Interviewer: What chemical problem does this site pose?

Designer: The target, a carrier domain-containing protein from Actinomycetes, presents helices rich in acidic residues, alanine and glycine. Carboxylates are costly to bury without partners, and small side chains offer little to grip. Our binder, an antibody Fv, has to cope with both.

Interviewer: The target sequence is: MSSHDDIKKFAFEALGEMNYDTAGFDGETQLGAAGVDLESLALAELGVRVEERFGIRFSDDELDELATLTIDEFCAAVAGRLAAAATSA

The starting design is: VH: QVQLQQSGPRLVRPSQTLSLTCAISGDSVSNTFSVWSWIRQSPSRGLEWLGRTYYQSRWINDYAVSVKSRITVNPDTSRNQFTLQLNSVTPEDTALYYCARSRKLLPAPPFDYWGQGTLVTVSS VL: QSALTQPASVSGSPGQSITISCTGTSSDSAYDDFITWYQQHPDKAPKVLLYYVSTRASGVSSRFSGSKSGNTASLTISGLQAEDQADYHCSSALSENTYVFGGGTKLTVL

Predicted complex (target, then binder):
């Protein structure tokens, strides 16, 4: 299982590669309008990058929910999906 | 801001059905990102999760093994609430009952909003 | 169902640190790493302090920290204050769709 820190580091790197200024972000920063302000395409792109890096899946409805999460909550959701994938192997 | 307001009788006789209602404001019972649970607390058992309802293409219910044969949790979209029915109660069902919300995407989820609690006594 | 074991009570003096343990009966569940800690004052509903072992909920003081070693999770409260006197509960999932709470720990501040 990837550590919470590994997932968080990857998320910040992905946001930076998508041209978001991450200098002021921390785990409590929201992905939605009150924080990062990811638009639908950027949110989907973050989701796809995480799915590919960690070998997990989010449904389309779940990708929409990501906008309601902080970065720490997003990392926890990824960690939970990793745990679920491990039990189905 | 999500608020959960509980209602229901505080005294129930053995063998009858315990029924409680949890009214929701600031969220929708049919919100596909929310999960609606009942949890109870007693001195002998501490906190005990009883069951949940949530909407994902259809209404889904999950119940704790200890009460699965006696419990029903139902949503009511027209009133934006959900209910607990626990059949065939005994004095061991005496407890402080809470409704609570969790977010579907979070694993083993923290319950982030709770009702005010309803102390239900099962006694003849 | 598998229980989470907590000490019934702990105590400490203001300014000290205390630790509350939460021990599962198995170390092999994929869900044992998703521990939540709640604080509950008298006549109040529980409030989330930490989730996912060590992540603080929004607005929770950094005096509250969490860790896990093997099948034992720990909540540590540093700089103990009178308002920390409360009951503390841990929880985890037994499976994808079933949940368990520890028996609770009463913290007394001298």
């Amino acid at each position: 299982m990837s550590s919470h820190d590994d997932i968080k580091k990857f998320a910040f790197e992905a946001l930076g590669e998508m041209n978001y200024d991450t200098a002021g972000f921390d785990g409590e920063t929201q992905l939605g309008a009150a924080g990062v302000d990811l638009e639908s395409l950027a949110l989907a792109e973050l989701g796809v990058r995480v799915e590919e890096r960690f070998g997990i899946r989010f449904s389309d409805d779940e990708l929409d929910e990501l906008a309601t999460l902080t970065i720490d909550e997003f990392c926890a959701a990824v960690a939970g999906r990793l745990a679920a994938a491990a039990t189905s192997a | 801001q999500v608020q959960l307001q509980q209602s229901g009788p505080r005294l129930v006789r053995p063998s009858q059905t315990l029924s409680l209602t949890c009214a929701i404001s600031g969220d929708s019972v049919s919100n596909t990102f929310s999960v609606w649970s009942w949890i109870r607390q007693s001195p002998s058992r501490g906190l005990e999760w009883l069951g949940r309802t949530y909407y994902q293409s259809r209404w889904i219910n999950d119940y704790a093994v200890s009460v699965k044969s006696r419990i029903t949790v139902n949503p009511d979209t027209s009133r934006n609430q959900f209910t607990l029915q626990l059949n065939s109660v005994t004095p061991e069902d005496t407890a402080l009952y809470y409704c609570a919300r969790s977010r579907k995407l979070l694993p083993a989820p923290p319950f982030d909003y709770w009702g005010q609690g309803t102390l239900v006594t099962v006694s003849s | 169902q598998s229980a989470l074991t907590q000490p019934a009570s702990v105590s400490g003096s203001p300014g000290q640190s205390i630790t509350i343990s939460c021990t599962g009966t198995s170390s092999d569940s994929a869900y044992d790493d998703f521990i939540t800690w709640y604080q509950q004052h008298p006549d109040k509903a529980p409030k989330v302090l930490l989730y996912y072992v060590s992540t603080r909920a929004s607005g929770v003081s950094s005096r509250f920290s969490g860790s896990k070693s093997g099948n034992t999770a720990s909540l540590t409260i540093s700089g103990l204050q009178a308002e920390d006197q409360a009951d503390y509960h841990c929880s985890s999932a037994l499976s994808e769709n079933t949940y368990v709470f520890g028996g609770g720990t009463k913290l007394t501040v001298l």

How are changes judged?

Designer: Every structure and outcome here is a computer prediction, with nothing measured in a lab. Each variant is compared with the working design, the best so far. Binder residues are labelled heavy or light, the rest are the target's, and numbering runs sequentially along each chain.

Interviewer: What happens with heavy Pro107Leu in CDR-H3 and light Ala30Gly in CDR-L1?

Designer: The variant ranks far worse. In the starting design, heavy Pro107 rests against Ala76 and Gly80, and light Ala30 against Ala83. Afterwards the antibody has no reliable placement. Both swaps free up the backbone and may loosen the loops, but their effects can't be separated.

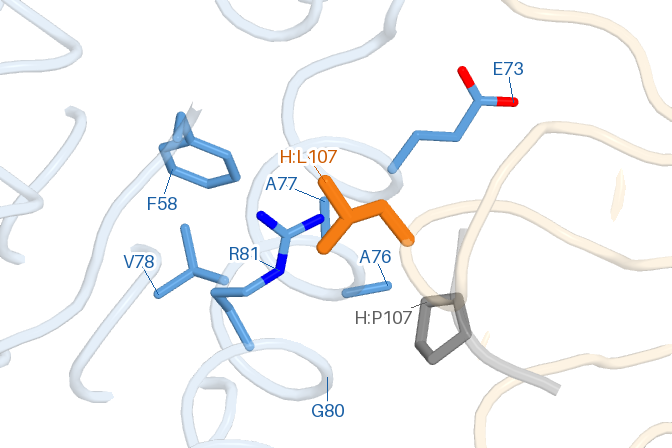
Heavy Pro107Leu overlaid on the earlier pose near Ala76 and Gly80, with the old side chain gray, the new one orange and target residues blue. Only one of the repeated predictions is pictured each time, with dashes for its possible hydrogen bonds; only those that persist from model to model count as bonds in the text.

Interviewer: And heavy Pro107Leu with Leu105Phe in the same loop?

Designer: Again far worse, with no dependable complex. Heavy Leu105 normally sits against Phe58, Glu62 and Glu65, so enlarging both residues may crowd the interface. The recurring proline swap is a suspect, though it never appears alone.

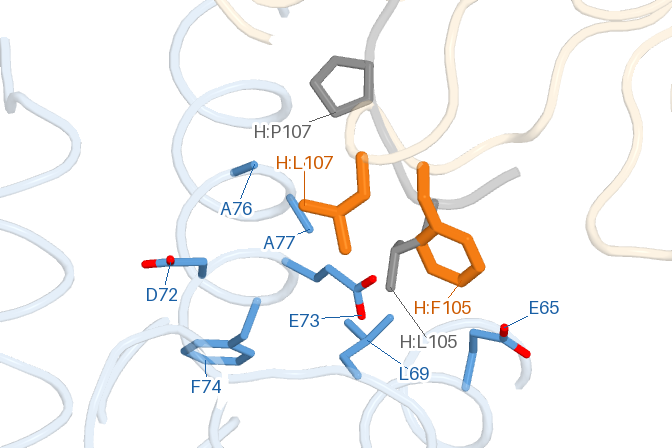
Heavy Leu105Phe and Pro107Leu, with target Glu65, Leu69, Glu73 and Ala76.

Interviewer: What about light Phe34Asp in CDR-L1 with light Tyr52His in CDR-L2?

Designer: Predicted binding is far worse. Light Phe34 covers Ala79, Gly80 and Ala83, and light Tyr52 meets Ala76, whereas the variant's position is uncertain. A carboxylate plausibly suits that nonpolar patch poorly, though the histidine may contribute.

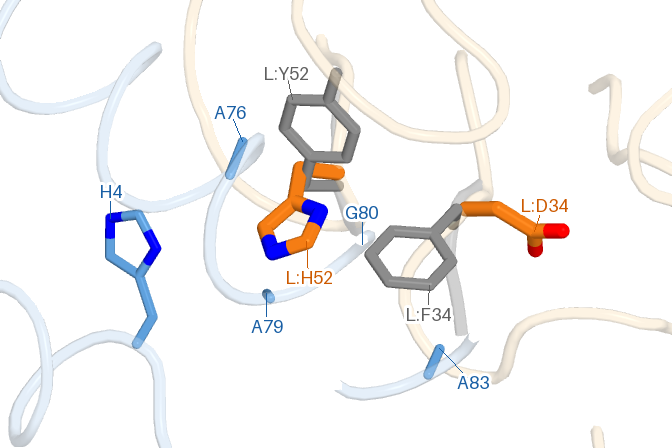
Light Phe34Asp and Tyr52His overlaid on the earlier pose, beside target Ala76, Ala79, Gly80 and Ala83.

Interviewer: How does light Phe34Trp fare alone?

Designer: It ranks worse. Tryptophan keeps Ala79 and Gly80 but loses Ala83. Heavy Phe33 gains contact with Thr68, and the backbone of heavy Leu105 hydrogen-bonds to Glu65, without making up the difference. The smaller ring seems to fit this helix face better.

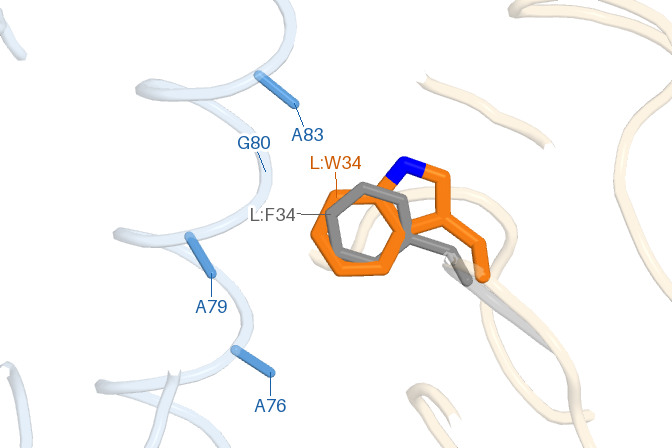
Light Phe34Trp, with target Ala79, Gly80 and Ala83.

Interviewer: Back in CDR-H3, what do heavy Arg103Gln and Leu105Gly do?

Designer: Together they rank far worse. Heavy Arg103 hydrogen-bonds to Thr68 and forms a salt bridge with Glu73. Glutamine lacks the charge, and glycine removes the side chain that meets Phe58, Glu62 and Glu65. Either loss could explain why no convincing complex emerges.

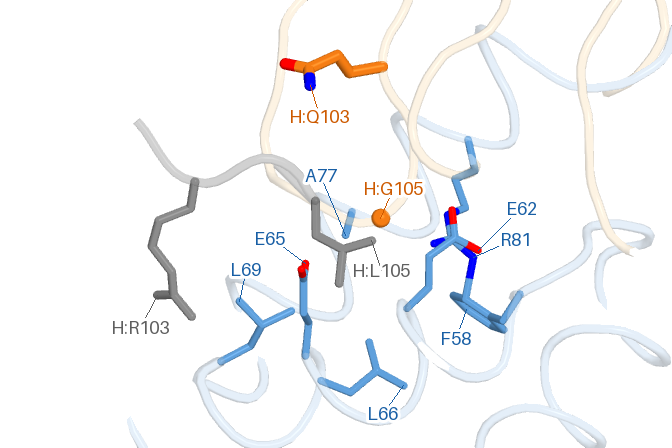
Heavy Arg103Gln and Leu105Gly, with target Phe58, Glu62 and Glu65.

Interviewer: And light Ser58Arg, in CDR-L2?

Designer: This is predicted to bind better. Serine only grazes Glu28, while arginine forms a salt bridge with Glu73 and a hydrogen bond to the Thr68 backbone. Its length and positive charge apparently reach partners that serine cannot. The swap enters the working design.

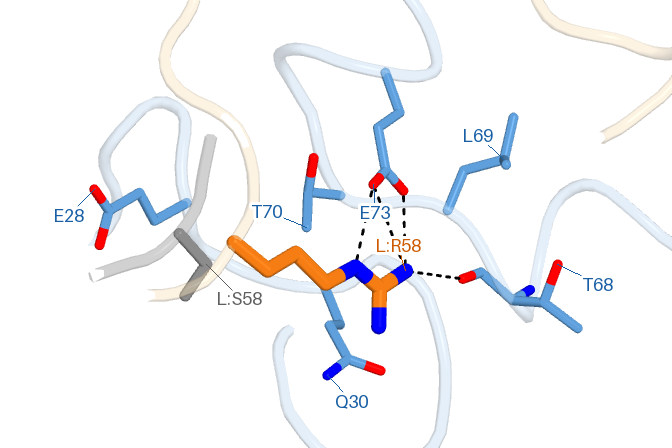
Light Ser58Arg, with target Glu28, Thr68 and Glu73.

Interviewer: From there, what about heavy Arg103Asn with light Ala30Gly?

Designer: That pair ranks worse. Heavy position 103 trades its Glu73 salt bridge for a faint touch on Leu69, and light Gly30 scarcely reaches Ala83. Light Phe34 also loses Ala79. New contacts from heavy Leu105 to Leu69 and Arg81, and from light Arg58 to Thr70, don't compensate. Either shortened side chain could be responsible.

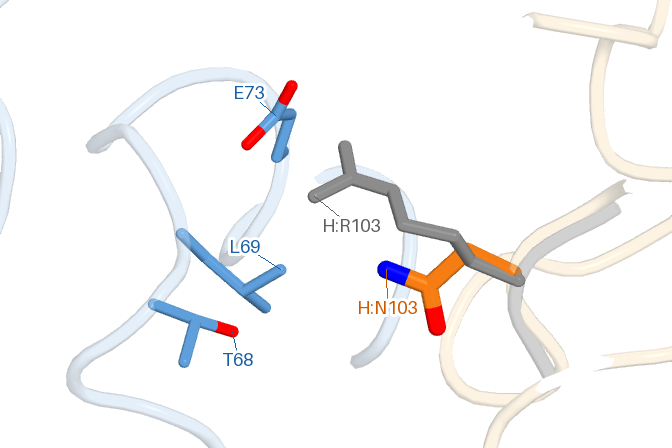
Heavy Arg103Asn, with target Thr68, Leu69 and Glu73.

Interviewer: Suppose heavy Phe33Lys, in CDR-H1, comes with light Tyr52Ser?

Designer: Expected binding is far worse. In the working design, heavy Phe33 lies along Asp61, Glu62 and Glu65, and light Tyr52 against His4, Ala76 and Ala79. Lysine looks suited to those acids, yet the variant finds no settled position, perhaps because losing both rings removes too much packing surface.

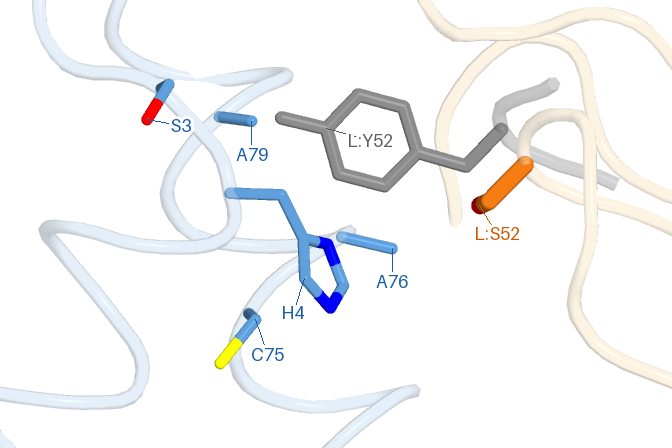
Light Tyr52Ser, with target His4, Ala76 and Ala79.

Interviewer: What of heavy Arg103Phe plus light Tyr31Phe in CDR-L1?

Designer: They rank far worse, with no trustworthy placement. Phenylalanine can't reproduce the Glu73 salt bridge, while light Tyr31 only skims Ala83, Ala84 and Thr87 beforehand. That makes the heavy swap the likelier cause, without proving it.

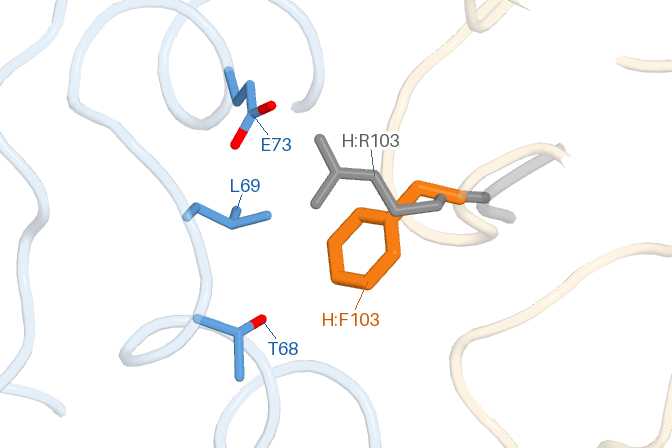
Heavy Arg103Phe, with target Thr68, Leu69 and Glu73.

Interviewer: How about heavy Pro110Leu, in CDR-H3, with light Tyr52Ile?

Designer: This variant ranks better, and both swaps carry forward. Isoleucine keeps His4 and Ala76 but gives up Ala79. Heavy Leu105 gains Leu66 and light Arg58 gains Thr70, while heavy Pro107 leaves Gly80. Heavy position 110 has no lasting target contact either way, so any effect there is presumably through loop shape. The interface seems to reseat, and neither swap can take sole credit.

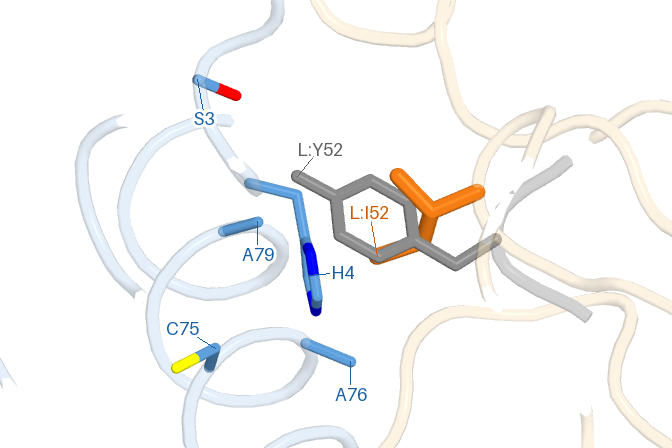
Light Tyr52Ile, with target His4, Ala76 and Ala79.

Interviewer: And light Tyr51Arg, in the framework, with neighbouring light Ile52Val?

Designer: The prediction is for worse binding. Both original residues lean on Ala76. Arginine merely brushes Thr70, Asp72, Glu73 and Ala76, forming no salt bridge, and valine retains only His4. Uncovering Ala76 is a plausible cost.

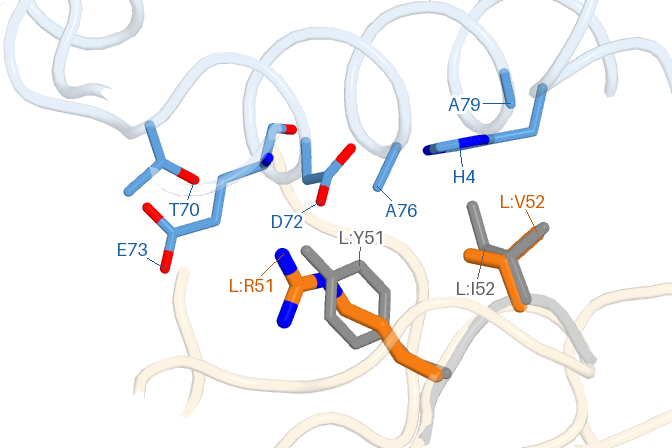
Light Tyr51Arg and Ile52Val, with target His4, Asp72, Glu73 and Ala76.

Interviewer: What comes of heavy Thr32Arg, in CDR-H1, with heavy Arg103His?

Designer: It ranks better and becomes the working design. Threonine has no steady contact, whereas heavy Arg32 forms a salt bridge with Asp61. Heavy Arg103, by now paired with Glu65 and hydrogen-bonded to Thr68, gives way to a histidine that lies against Glu65 and hydrogen-bonds to it. Heavy Leu106 also gains Ala77. Together, the swaps may help by engaging another acid while leaving Glu65 a partner.

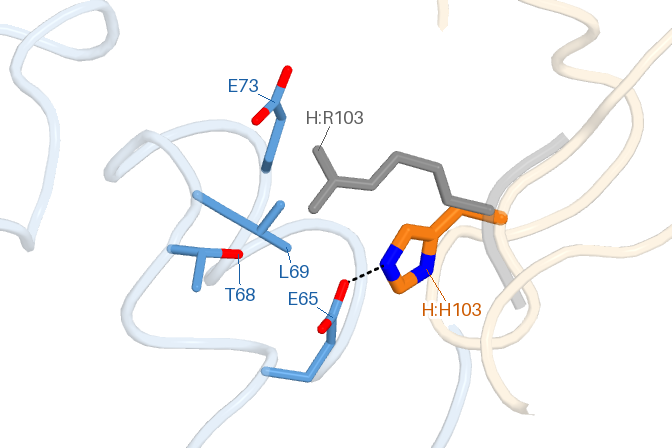
Heavy Arg103His, with target Glu65, Thr68 and Glu73.

Interviewer: What does heavy Leu105Val do?

Designer: Valine ranks worse. Leucine touches Glu62, Glu65 and Leu66, and valine exchanges Glu62 for Phe58. Heavy Phe33 also loses Glu62, and heavy His103 its packing against Glu65. The shorter side chain, branched next to the backbone, may unsettle its neighbours.

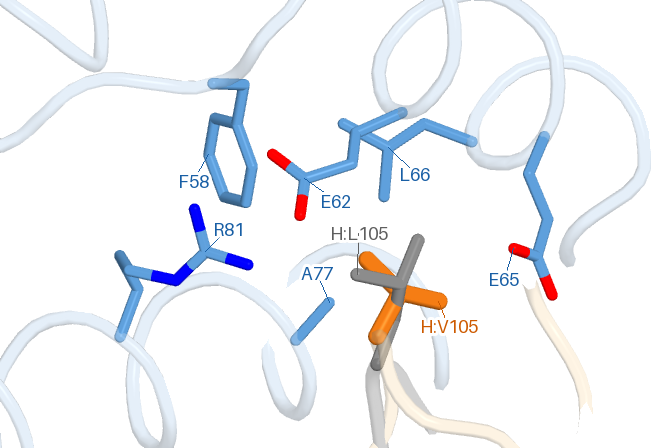
Heavy Leu105Val, with target Phe58, Glu62, Glu65 and Leu66.

Interviewer: And light Ile52Leu?

Designer: It ranks about the same, so isoleucine stays. Both contact His4 and Ala76, although with leucine light Phe34 slips off Ala79. This position seems tolerant of either branching pattern.

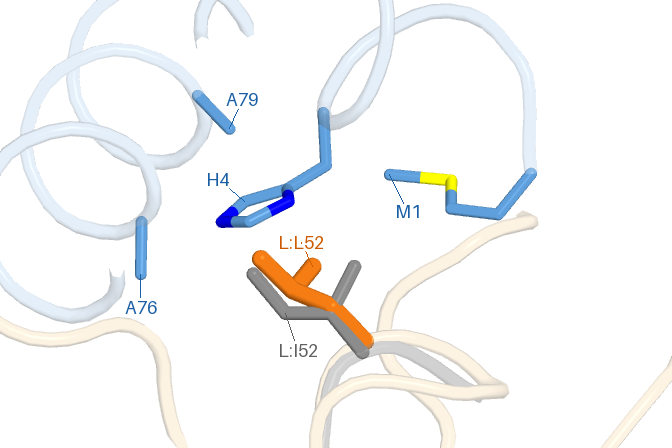
Light Ile52Leu, with target His4, Ala76 and Ala79.

Interviewer: What about heavy Leu105Phe with heavy Pro107Val?

Designer: They are predicted to bind worse. Phenylalanine keeps leucine's partners and adds Phe58 and Ala77. Valine meets Gly80 instead of proline's Ala76, which heavy Leu106 picks up. These broader contacts don't explain the decline, though strain or lost loop rigidity might.

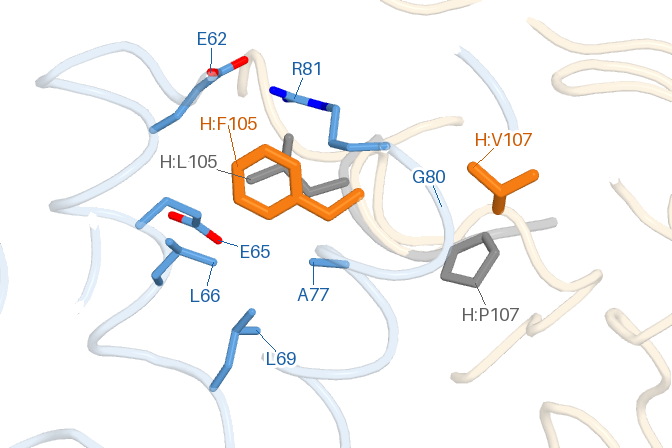
Heavy Leu105Phe and Pro107Val, with target Glu62, Glu65, Leu66, Ala77 and Gly80.

Interviewer: How does heavy Phe33Arg compare?

Designer: It ranks worse than the working design. The ring spans Asp61, Glu62 and Glu65, while arginine keeps only Glu65 and makes no salt bridge. Heavy Leu106 loses Ala77, although light Arg58 gains a hydrogen bond to the Thr68 backbone. Here a broad packing surface appears more useful than opposite charge.

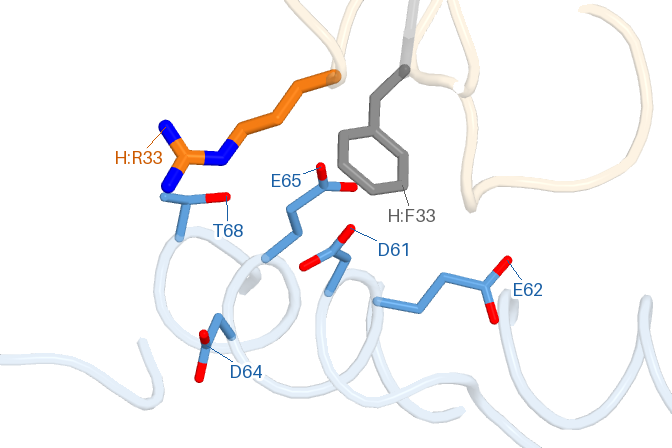
Heavy Phe33Arg, with target Asp61, Glu62 and Glu65.

Interviewer: And heavy Leu105Ile?

Designer: Modelled binding is worse. Isoleucine meets the same Glu62, Glu65 and Leu66, and light Arg58 gains the Thr68 backbone hydrogen bond, so the contacts offer no explanation. Since valine also ranks worse, branching beside the backbone may suit this loop poorly.

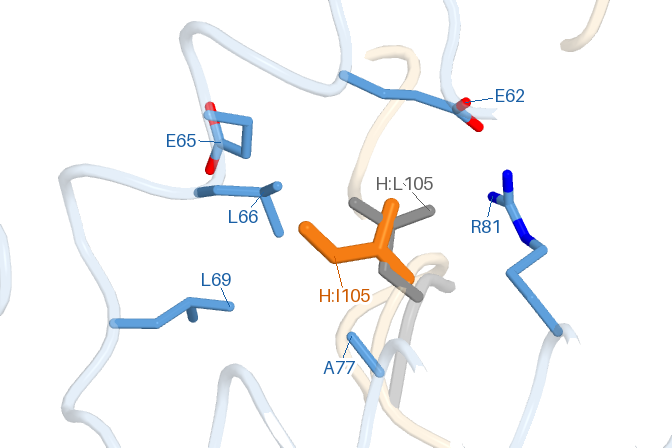
Heavy Leu105Ile, with target Glu62, Glu65 and Leu66.

Interviewer: Which design comes out best overall?

Designer: The one carrying heavy Thr32Arg, Arg103His and Pro110Leu with light Tyr52Ile and Ser58Arg. It ranks far better than the start, and its interface is predicted with confidence.

Its sequence is: VH: QVQLQQSGPRLVRPSQTLSLTCAISGDSVSNRFSVWSWIRQSPSRGLEWLGRTYYQSRWINDYAVSVKSRITVNPDTSRNQFTLQLNSVTPEDTALYYCARSHKLLPAPLFDYWGQGTLVTVSS VL: QSALTQPASVSGSPGQSITISCTGTSSDSAYDDFITWYQQHPDKAPKVLLYIVSTRARGVSSRFSGSKSGNTASLTISGLQAEDQADYHCSSALSENTYVFGGGTKLTVL

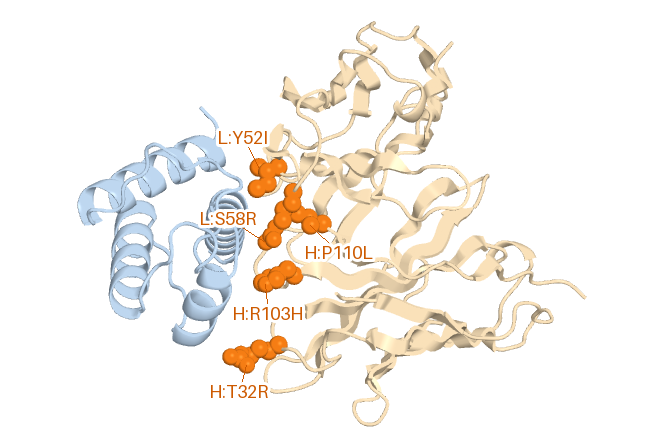
The whole final complex, with the target pale blue, the binder pale orange and side chains that differ from the start as orange spheres.

Interviewer: So what does this target want from a binder?

Designer: The predictions favor positive charge where it can form a salt bridge: light Arg58 with Glu73, the only improvement isolated to a single swap, and heavy Arg32 with Asp61, alongside heavy His103 hydrogen-bonding to Glu65. They also favor nonpolar packing on that acidic stretch, with a ring at heavy 33 and leucine at heavy 105.

Along the alanine-rich helix, they favor close cover from heavy Leu106 and Pro107, light Ala30, Phe34 and Tyr51, and isoleucine or leucine at light 52, though several of these preferences rest on paired swaps or contacts alone.

They argue against valine or isoleucine at heavy 105, tryptophan at light 34 and, less certainly, replacing heavy Pro107 or putting glycine into the contact loops. Above all, avoid trading an interface ring for a charge just because the target is acidic: every variant that replaces a ring with a charged side chain ranks worse.